User: The target is bacterial heterodisulfide reductase subunit B.

Target sequence: MRFAYYPGCLLHSPGNDYDLSFRYVAKALGIELIEVKDWTCCGAFSASATSRLLSTALPVLNLSHAEQEGFDKLVTPCPDCLSRFKAANMEWAKDPGLREKIDQVSDSKYRGTVRVYHPLEVFLEMGLEKIREKVRRKLSGLKVASYYGCLLTRPPEVCQFDPVEDPQSMDSIILLLGGQPASWSFKTECCGNMMTFTRSDVVMKLSNDILHGAKEAGANAIATACPLCQANLDGRQSQIEEARRIRYRIPVLYITQWMGLAFGASPKELGLQKLITSPQEVLGSVGLM

Starting minibinder: NLTPVQRMYKKIIENEFKAQFKLLKKFKPHLSDEEVEEILEILKEGAKIYISPEEYEKLKKEF

Co-folded model of the target and the binder:
């Protein structure tokens, strides 16, 4: 399987660990990732709030580059970029005036042939049984709360690969890796990261609700598919613990980092040294570190 | 002073405004840099929910 790879602004830095782990897992599974040449920001965070033209043109210019390079499939790990790319394809397909305007500023005319994937969609299309074949170290002893965040399954007309209210793709992968998926109600709750500058008090409260929900479900680990969700839950955890006088110490890793550990990767190959909430106690207790 | 998630958002917003500036210049090549910046200032109203007033002023200076 061969994909144009759109890492986005976050995965080169500071989310380099997501990029490292996805490239590791893709290689192990025989998935070829070819980074889009001269890719540019998709506009997921500001342009979607500003104008329909800008919010469509930014992703389409990247799609046209991938298409010109001979790709009909593009994968992007960040759900915010994913949502923008998928929405832009839909808007581009239905609006001839928008297509004409974008053609005027693009190096090549987009023909609309590029299908956009999240890494989870790639794994589902490949067939999850191939993941089992690569497991060298089971995640035995880990009860993992899968945290999808609020954008991976929404809106359903754009992101159509998992049940909106109770997604199962990461849960299924955790099970195949020999871990126990936690049953919990916060899978798609928003952590509020978009308010991180204006209402940090709200972000702290919402992030605590997610961590607490995982703890109440008996989880000793969290899997995520979003660099902003990871940074928020990992990076705010100690502050939340101090403010709430509660101990979580729950490692928050990307699903690709959990897969990489099960495939026999070293912590360094997966970028685990970048975690702010140390995984050492939990992973050491089950022989993964 | 910034949290890890705030640093991510700062980088995203900086890169997105640069990309939007460049794209607007392509759509409207007759506009001056100042006119494009003014349009982006109007459009950035929605982006304020992601950055502090101090960072908003710093980002404006880059465009």
């Amino acid at each position: 399987m061969r994909f144009a790879y759109y890492p986005g602004c976050l995965l080169h830095s500071p989310g380099n660990d997501y990029d490292l782990s996805f490239r590791y897992v893709a290689k192990a599974l025989g998935i070829e990732l070819i980074e889009v040449k001269d890719w540019t920001c998709c506009g997921a965070f500001s342009a979607s709030a500003t104008s329909r033209l800008l919010s469509t043109a930014l992703p389409v210019l990247n799609l046209s580059h991938a298409e010109q390079e001979g790709f009909d499939k593009l994968v992007t790990p960040c759900p915010d970029c994913l949502s923008r790319f998928k929405a832009a394809n839909m808007e581009w397909a239905k609006d001839p005036g928008l297509r004409e305007k974008i053609d005027q500023v693009s190096d090549s005319k987009y023909r609309g042939t590029v299908r956009v994937y999240h890494p989870l969609e790639v794994f589902l299309e490949m067939g999850l049984e191939k993941i089992r074949e690569k497991v060298r170290r089971k995640l035995s002893g880990l009860k993992v709360a899968s945290y999808y965040g609020c954008l991976l399954t929404r809106p359903p007309e754009v992101c159509q690969f998992d049940p909106v209210e109770d997604p199962q793709s990461m849960d299924s992968i955790i099970l195949l890796l020999g871990g126990q998926p936690a049953s919990w109600s916060f899978k798609t709750e928003c952590c509020g990261n978009m308010m991180t500058f204006t209402r940090s008090d709200v972000v702290m409260k919402l992030s605590n609700d997610i961590l607490h929900g995982a703890k109440e479900a008996g989880a000793n680990a969290i899997a995520t598919a979003c660099p902003l969700c990871q940074a928020n839950l990992d990076g705010r955890q100690s502050q939340i613990e101090e403010a709430r006088r509660i101990r979580y110490r729950i490692p928050v890793l990307y699903i690709t980092q959990w897969m990489g550990l099960a495939f026999g990767a070293s912590p360094k190959e997966l970028g685990l040294q970048k975690l702010i909430t140390s995984p050492q106690e939990v992973l050491g207790s089950v022989g993964l570190m | 002073n910034l949290t890890p998630v705030q640093r991510m958002y700062k980088k995203i917003i900086e890169n997105e405004f640069k990309a939007q500036f460049k794209l607007l210049k392509k759509f409207k090549p007759h506009l001056s840099d100042e006119e494009v910046e003014e349009i982006l200032e109007i459009l950035k109203e929605g982006a304020k929910i992601y950055i502090s007033p101090e960072e908003y002023e710093k980002l404006k200076k880059e465009f």

All structures and binding outcomes here come from computation rather than experiment.

What happens in the first trial, with binder substitutions L23→M, F27→Y and L43→E?

Expert: The modelled interface deteriorates, so the starting design stays the parent. Its L23 and F27 cover a hydrophobic target patch around A57 and V105, and L43 meets target T50. The variant cannot be placed reliably, leaving the cause unclear.

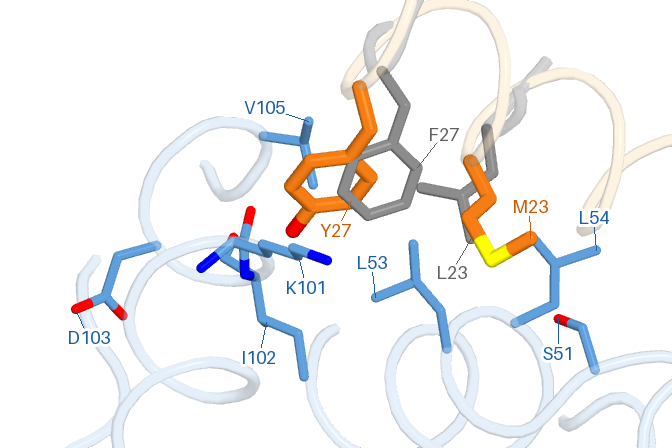
F27→Y and L23→M, overlaid on the parent's pose near target L53, L54 and V105, with old side chains gray, new ones orange and target residues blue. Dashes in these pictures mark polar contacts in a single prediction; the text counts only contacts that most of the models share.

User: What about I12→V, Q20→N and I49→N?

Expert: The modelled interface improves greatly, and this becomes the parent. The shorter N20 keeps the hydrogen bond to target S46 and adds one to T50. V12 trades target L228 for C9, while N49 only grazes the target. Smaller side chains may seat the first helix better, though no substitution is isolated.

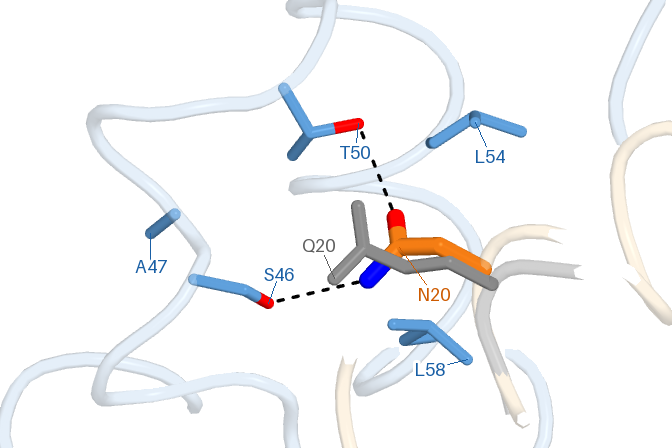
Q20→N beside target S46, T50 and L54.

User: And T3→D, I13→M and I42→M?

Expert: The calculation favors them, and all carry forward into a new parent. D3, in the opening loop, forms a salt bridge with target R236, where threonine had no stable contact. M42, on the second helix, reaches target S51 as well as T50. M13 keeps target F45 but leaves F197. These gains apparently outweigh losses such as N20's bond to target T50.

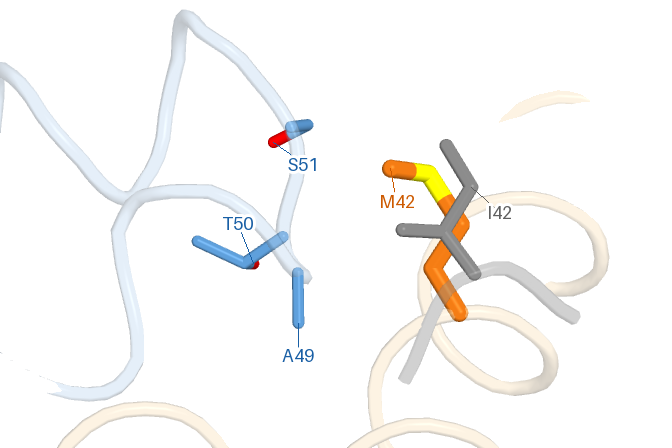
I42→M near target A49, T50 and S51.

User: How do E16→A, L23→G and H30→F fare?

Expert: They are expected to reduce affinity sharply. Binder E16 hydrogen-bonds to the target backbone at A44, F45 and S46, which alanine's side chain cannot do. Glycine gives up most of L23's hydrophobic contact and may weaken the helix. F30 adds target V105, apparently too little to compensate.

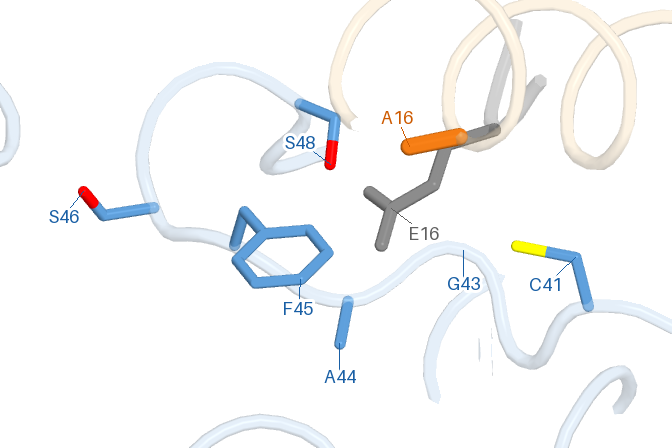
E16→A facing target G43, A44, F45 and S46.

User: What do N15→Q, N20→H and F27→W do?

Expert: The calculation disfavors them. H20 still bonds to target S46, Q15 meets C9, and W27 keeps phenylalanine's partners while adding a bond to the K101 backbone. However, binder L31 and I39 lose target L53 and S51, so the larger rings may displace neighboring contacts.

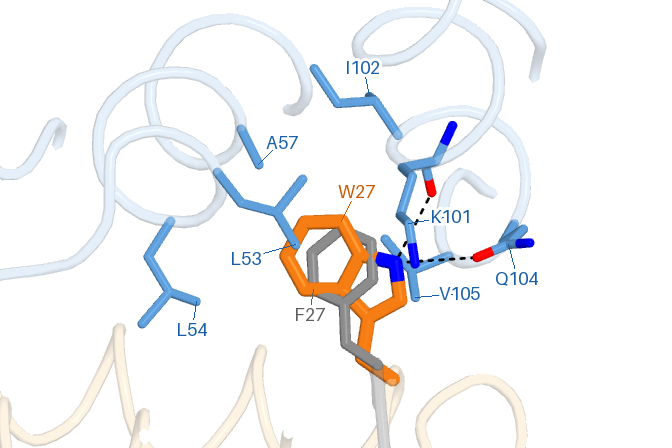
F27→W among target L53, K101 and V105.

User: What about N15→I, N20→D and L23→V?

Expert: The modelled interface deteriorates. I15 settles against target C9 and C41, but D20 loses L54 while keeping its S46 bond, and V23 swaps A57 for L61. A charge beside these target leucines may be costly, as may valine's poorer fit in a helix.

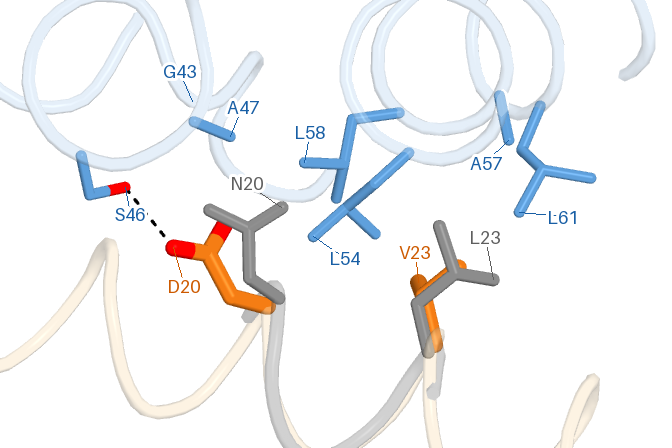
L23→V and N20→D near target S46, L54 and L58.

User: And Q6→N, N20→D and G46→D?

Expert: Predicted affinity falls steeply. N6 exchanges glutamine's bond to the target T196 backbone for one to R236, and D20 again loses target L54. Binder D46 brings another charge close to target S46, with no bond to offset it.

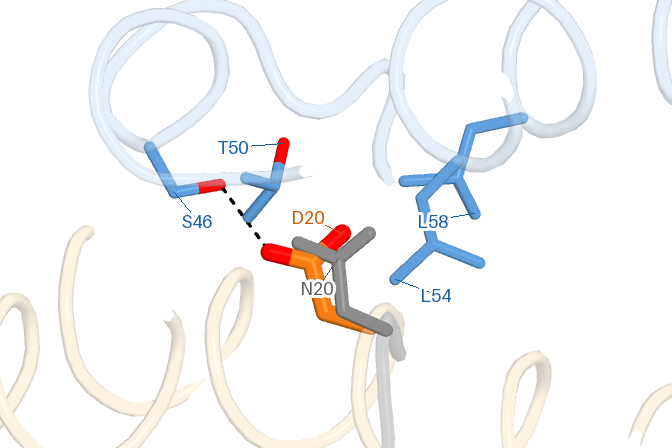
N20→D beside target S46 and L54.

User: How about Y9→F, F27→Y and L43→A?

Expert: This set is disfavored by the calculation. F9 keeps its nonpolar contacts but lacks the hydroxyl that bonds to the target M194 backbone. Y27 gains bonds to the target backbone at K101 and I102 but loses A57. A43 gives up target L54 and gains a backbone bond with A49. The new bonds seem not to repay the losses.

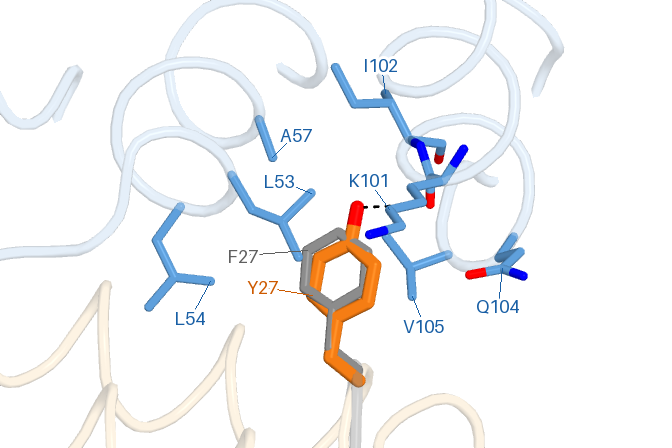
F27→Y near target A57, K101 and I102.

User: What happens with V12→I, N20→Q and N49→I?

Expert: Restoring these starting residues is strongly disfavored by the calculation. The pose shifts, I49 loses target F197, and Q20 leaves L54 despite bonding to S46 and T50. I12 keeps valine's partners. This supports the trio's value without singling out a member.

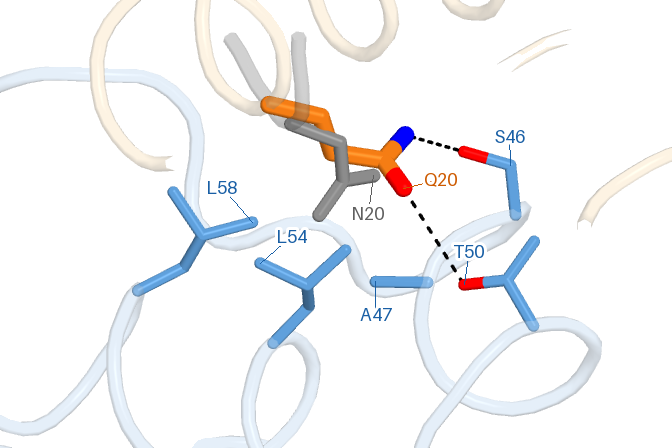
N20→Q near target S46, A47 and T50.

User: And F27→M, I39→A and L43→A?

Expert: The modelled interface deteriorates badly. M27 retains just L53 and V105 of the ring's target partners, and both alanines largely withdraw from target L54. Stripping this hydrophobic patch from both helices is the likely cause.

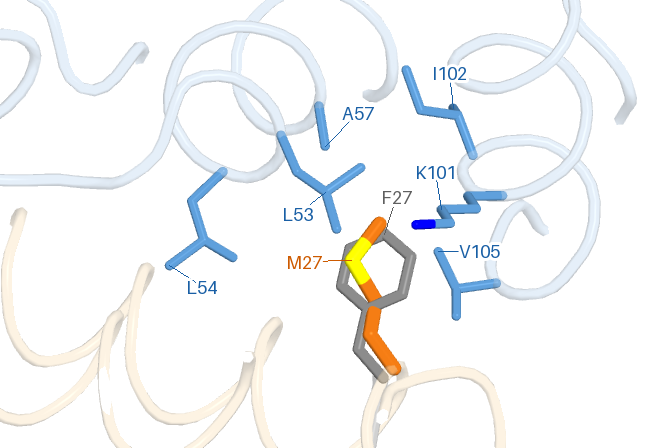
F27→M facing target L53, L54 and V105.

User: What about L31→N, E35→N and I39→F?

Expert: A large drop in affinity is expected. N31, in the loop between the helices, loses target L53, and neutral N35 forfeits the salt bridge to K101. F39 keeps target S51 but not L54, suggesting that bulk cannot replace isoleucine's fit.

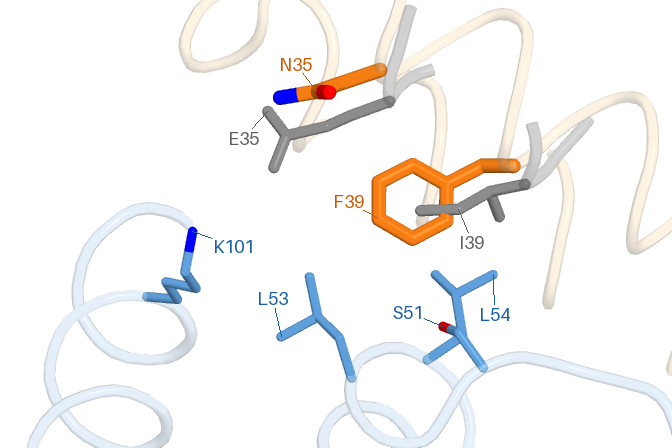
I39→F and E35→N near target S51, L54 and K101.

User: How do L2→I, E16→K and E35→G fare?

Expert: The calculation strongly disfavors them. The pose shifts, and K16 makes none of glutamate's hydrogen bonds, plausibly because lysine cannot accept them from backbone amides. I2 loses target F197, and G35 loses the bridge to target K101.

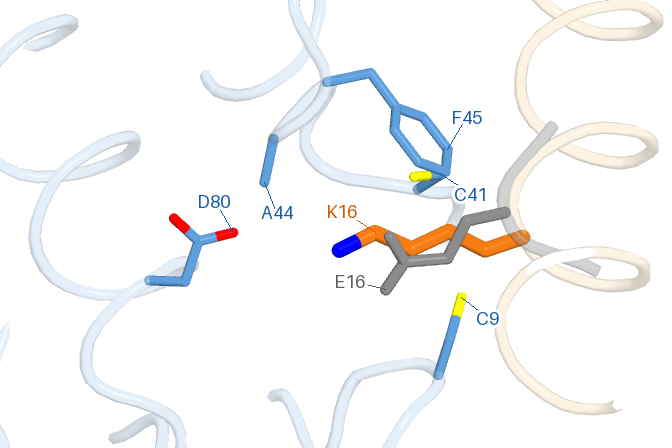
E16→K near target C9, C41 and F45, with the parent overlaid on the new pose.

User: And A19→Y, H30→L and N49→V?

Expert: The modelled interface worsens considerably. Y19 leaves target L58 for C41 and a hydrogen bond with T40, L30 adds K101, and V49 moves from F197 to T198. Binder L2, M8 and Y9 all lose contacts, so the bulky tyrosine may disturb the helix's seating.

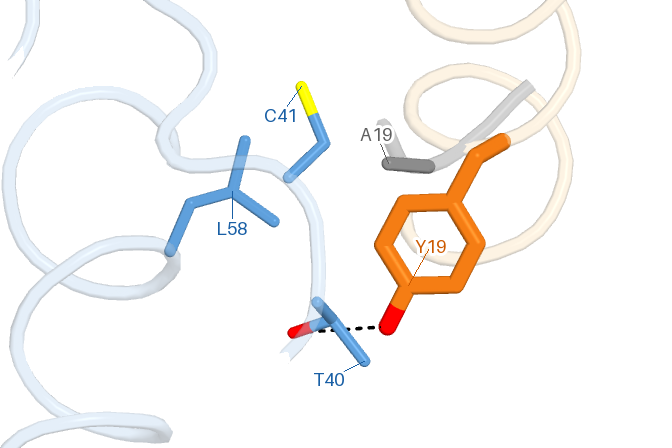
A19→Y near target T40, C41 and L58.

User: What do N20→D, E35→Q and Y50→F do?

Expert: They are expected to cut affinity substantially. D20 loses both its bond to target S46 and its L54 contact. Uncharged Q35 loses target K101, while F50 keeps F197, so the first two substitutions are the likelier causes.

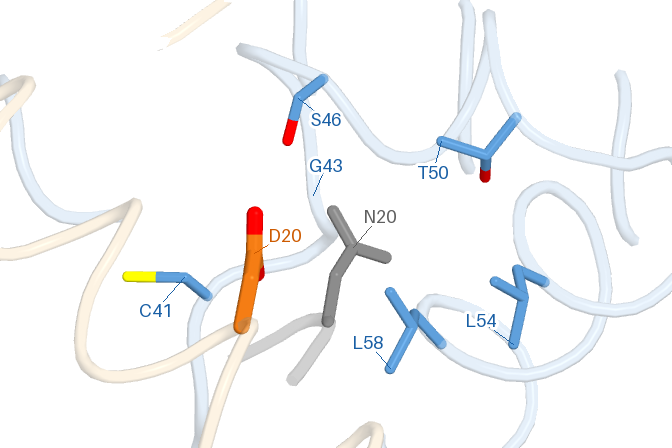
N20→D near target G43, S46 and L58.

User: What about Q6→E, E16→R and L31→E?

Expert: The modelled interface is about as good as before, and the parent stays. R16 loses most of glutamate's hydrogen bonds but keeps one to the target A44 backbone and forms a salt bridge with D80. E31 keeps target L53 and pairs with K101. The new bridges may offset the losses, which include the bonds from positions 6 and 20 to target T196 and S46.

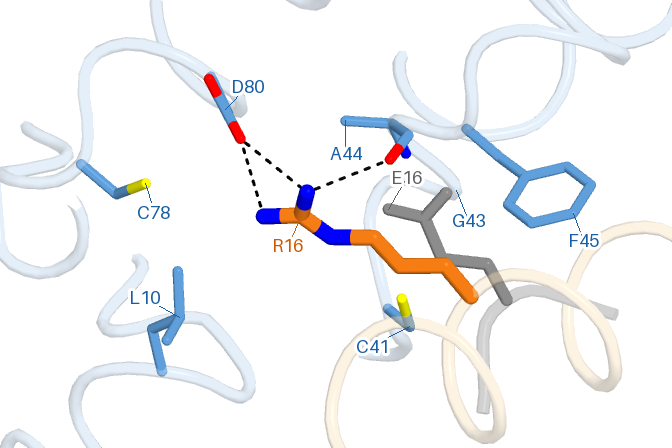
E16→R near target A44, F45 and D80.

User: Which design is best overall?

Expert: The third trial's design, carrying T3→D, I12→V, I13→M, Q20→N, I42→M and I49→N, is strongly favored over the start, and its interface is predicted with confidence.

Final sequence: NLDPVQRMYKKVMENEFKANFKLLKKFKPHLSDEEVEEILEMLKEGAKNYISPEEYEKLKKEF

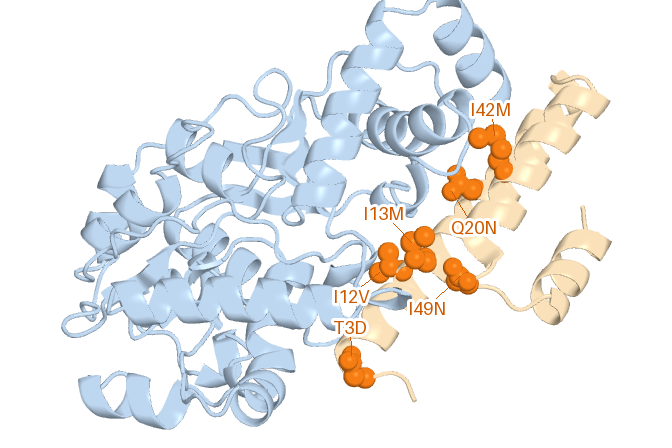
The final complex, with the target pale blue, the binder pale orange and side chains that differ from the start as orange spheres.

User: What does this target want from a binder?

Expert: Substitutions always came in groups, so individual preferences are inferences. Along the first helix, the predictions favor Q6 and Y9 bonding to the target backbone at T196 and M194, with V12 and M13 against target F45. Position 16 seems to need a long side chain with polar partners: glutamate for the target backbone at A44 to S46, or possibly arginine reaching D80. Position 20 suits a compact, neutral amide beside target S46 and L54.

Binder L23, F27, I39 and L43 supply hydrophobic cover around target L54, while M42 meets target T50 and S51. At the edges, acidic D3 and E35 pair with target R236 and K101, and L2, N49 and Y50 lie against target F197.

The predictions disfavor designs with alanine or lysine at 16, aspartate at 20, a bulky ring at 19, no charge at 35, or smaller side chains over the hydrophobic patch. Extra hydrogen bonds do not reliably make up for lost packing.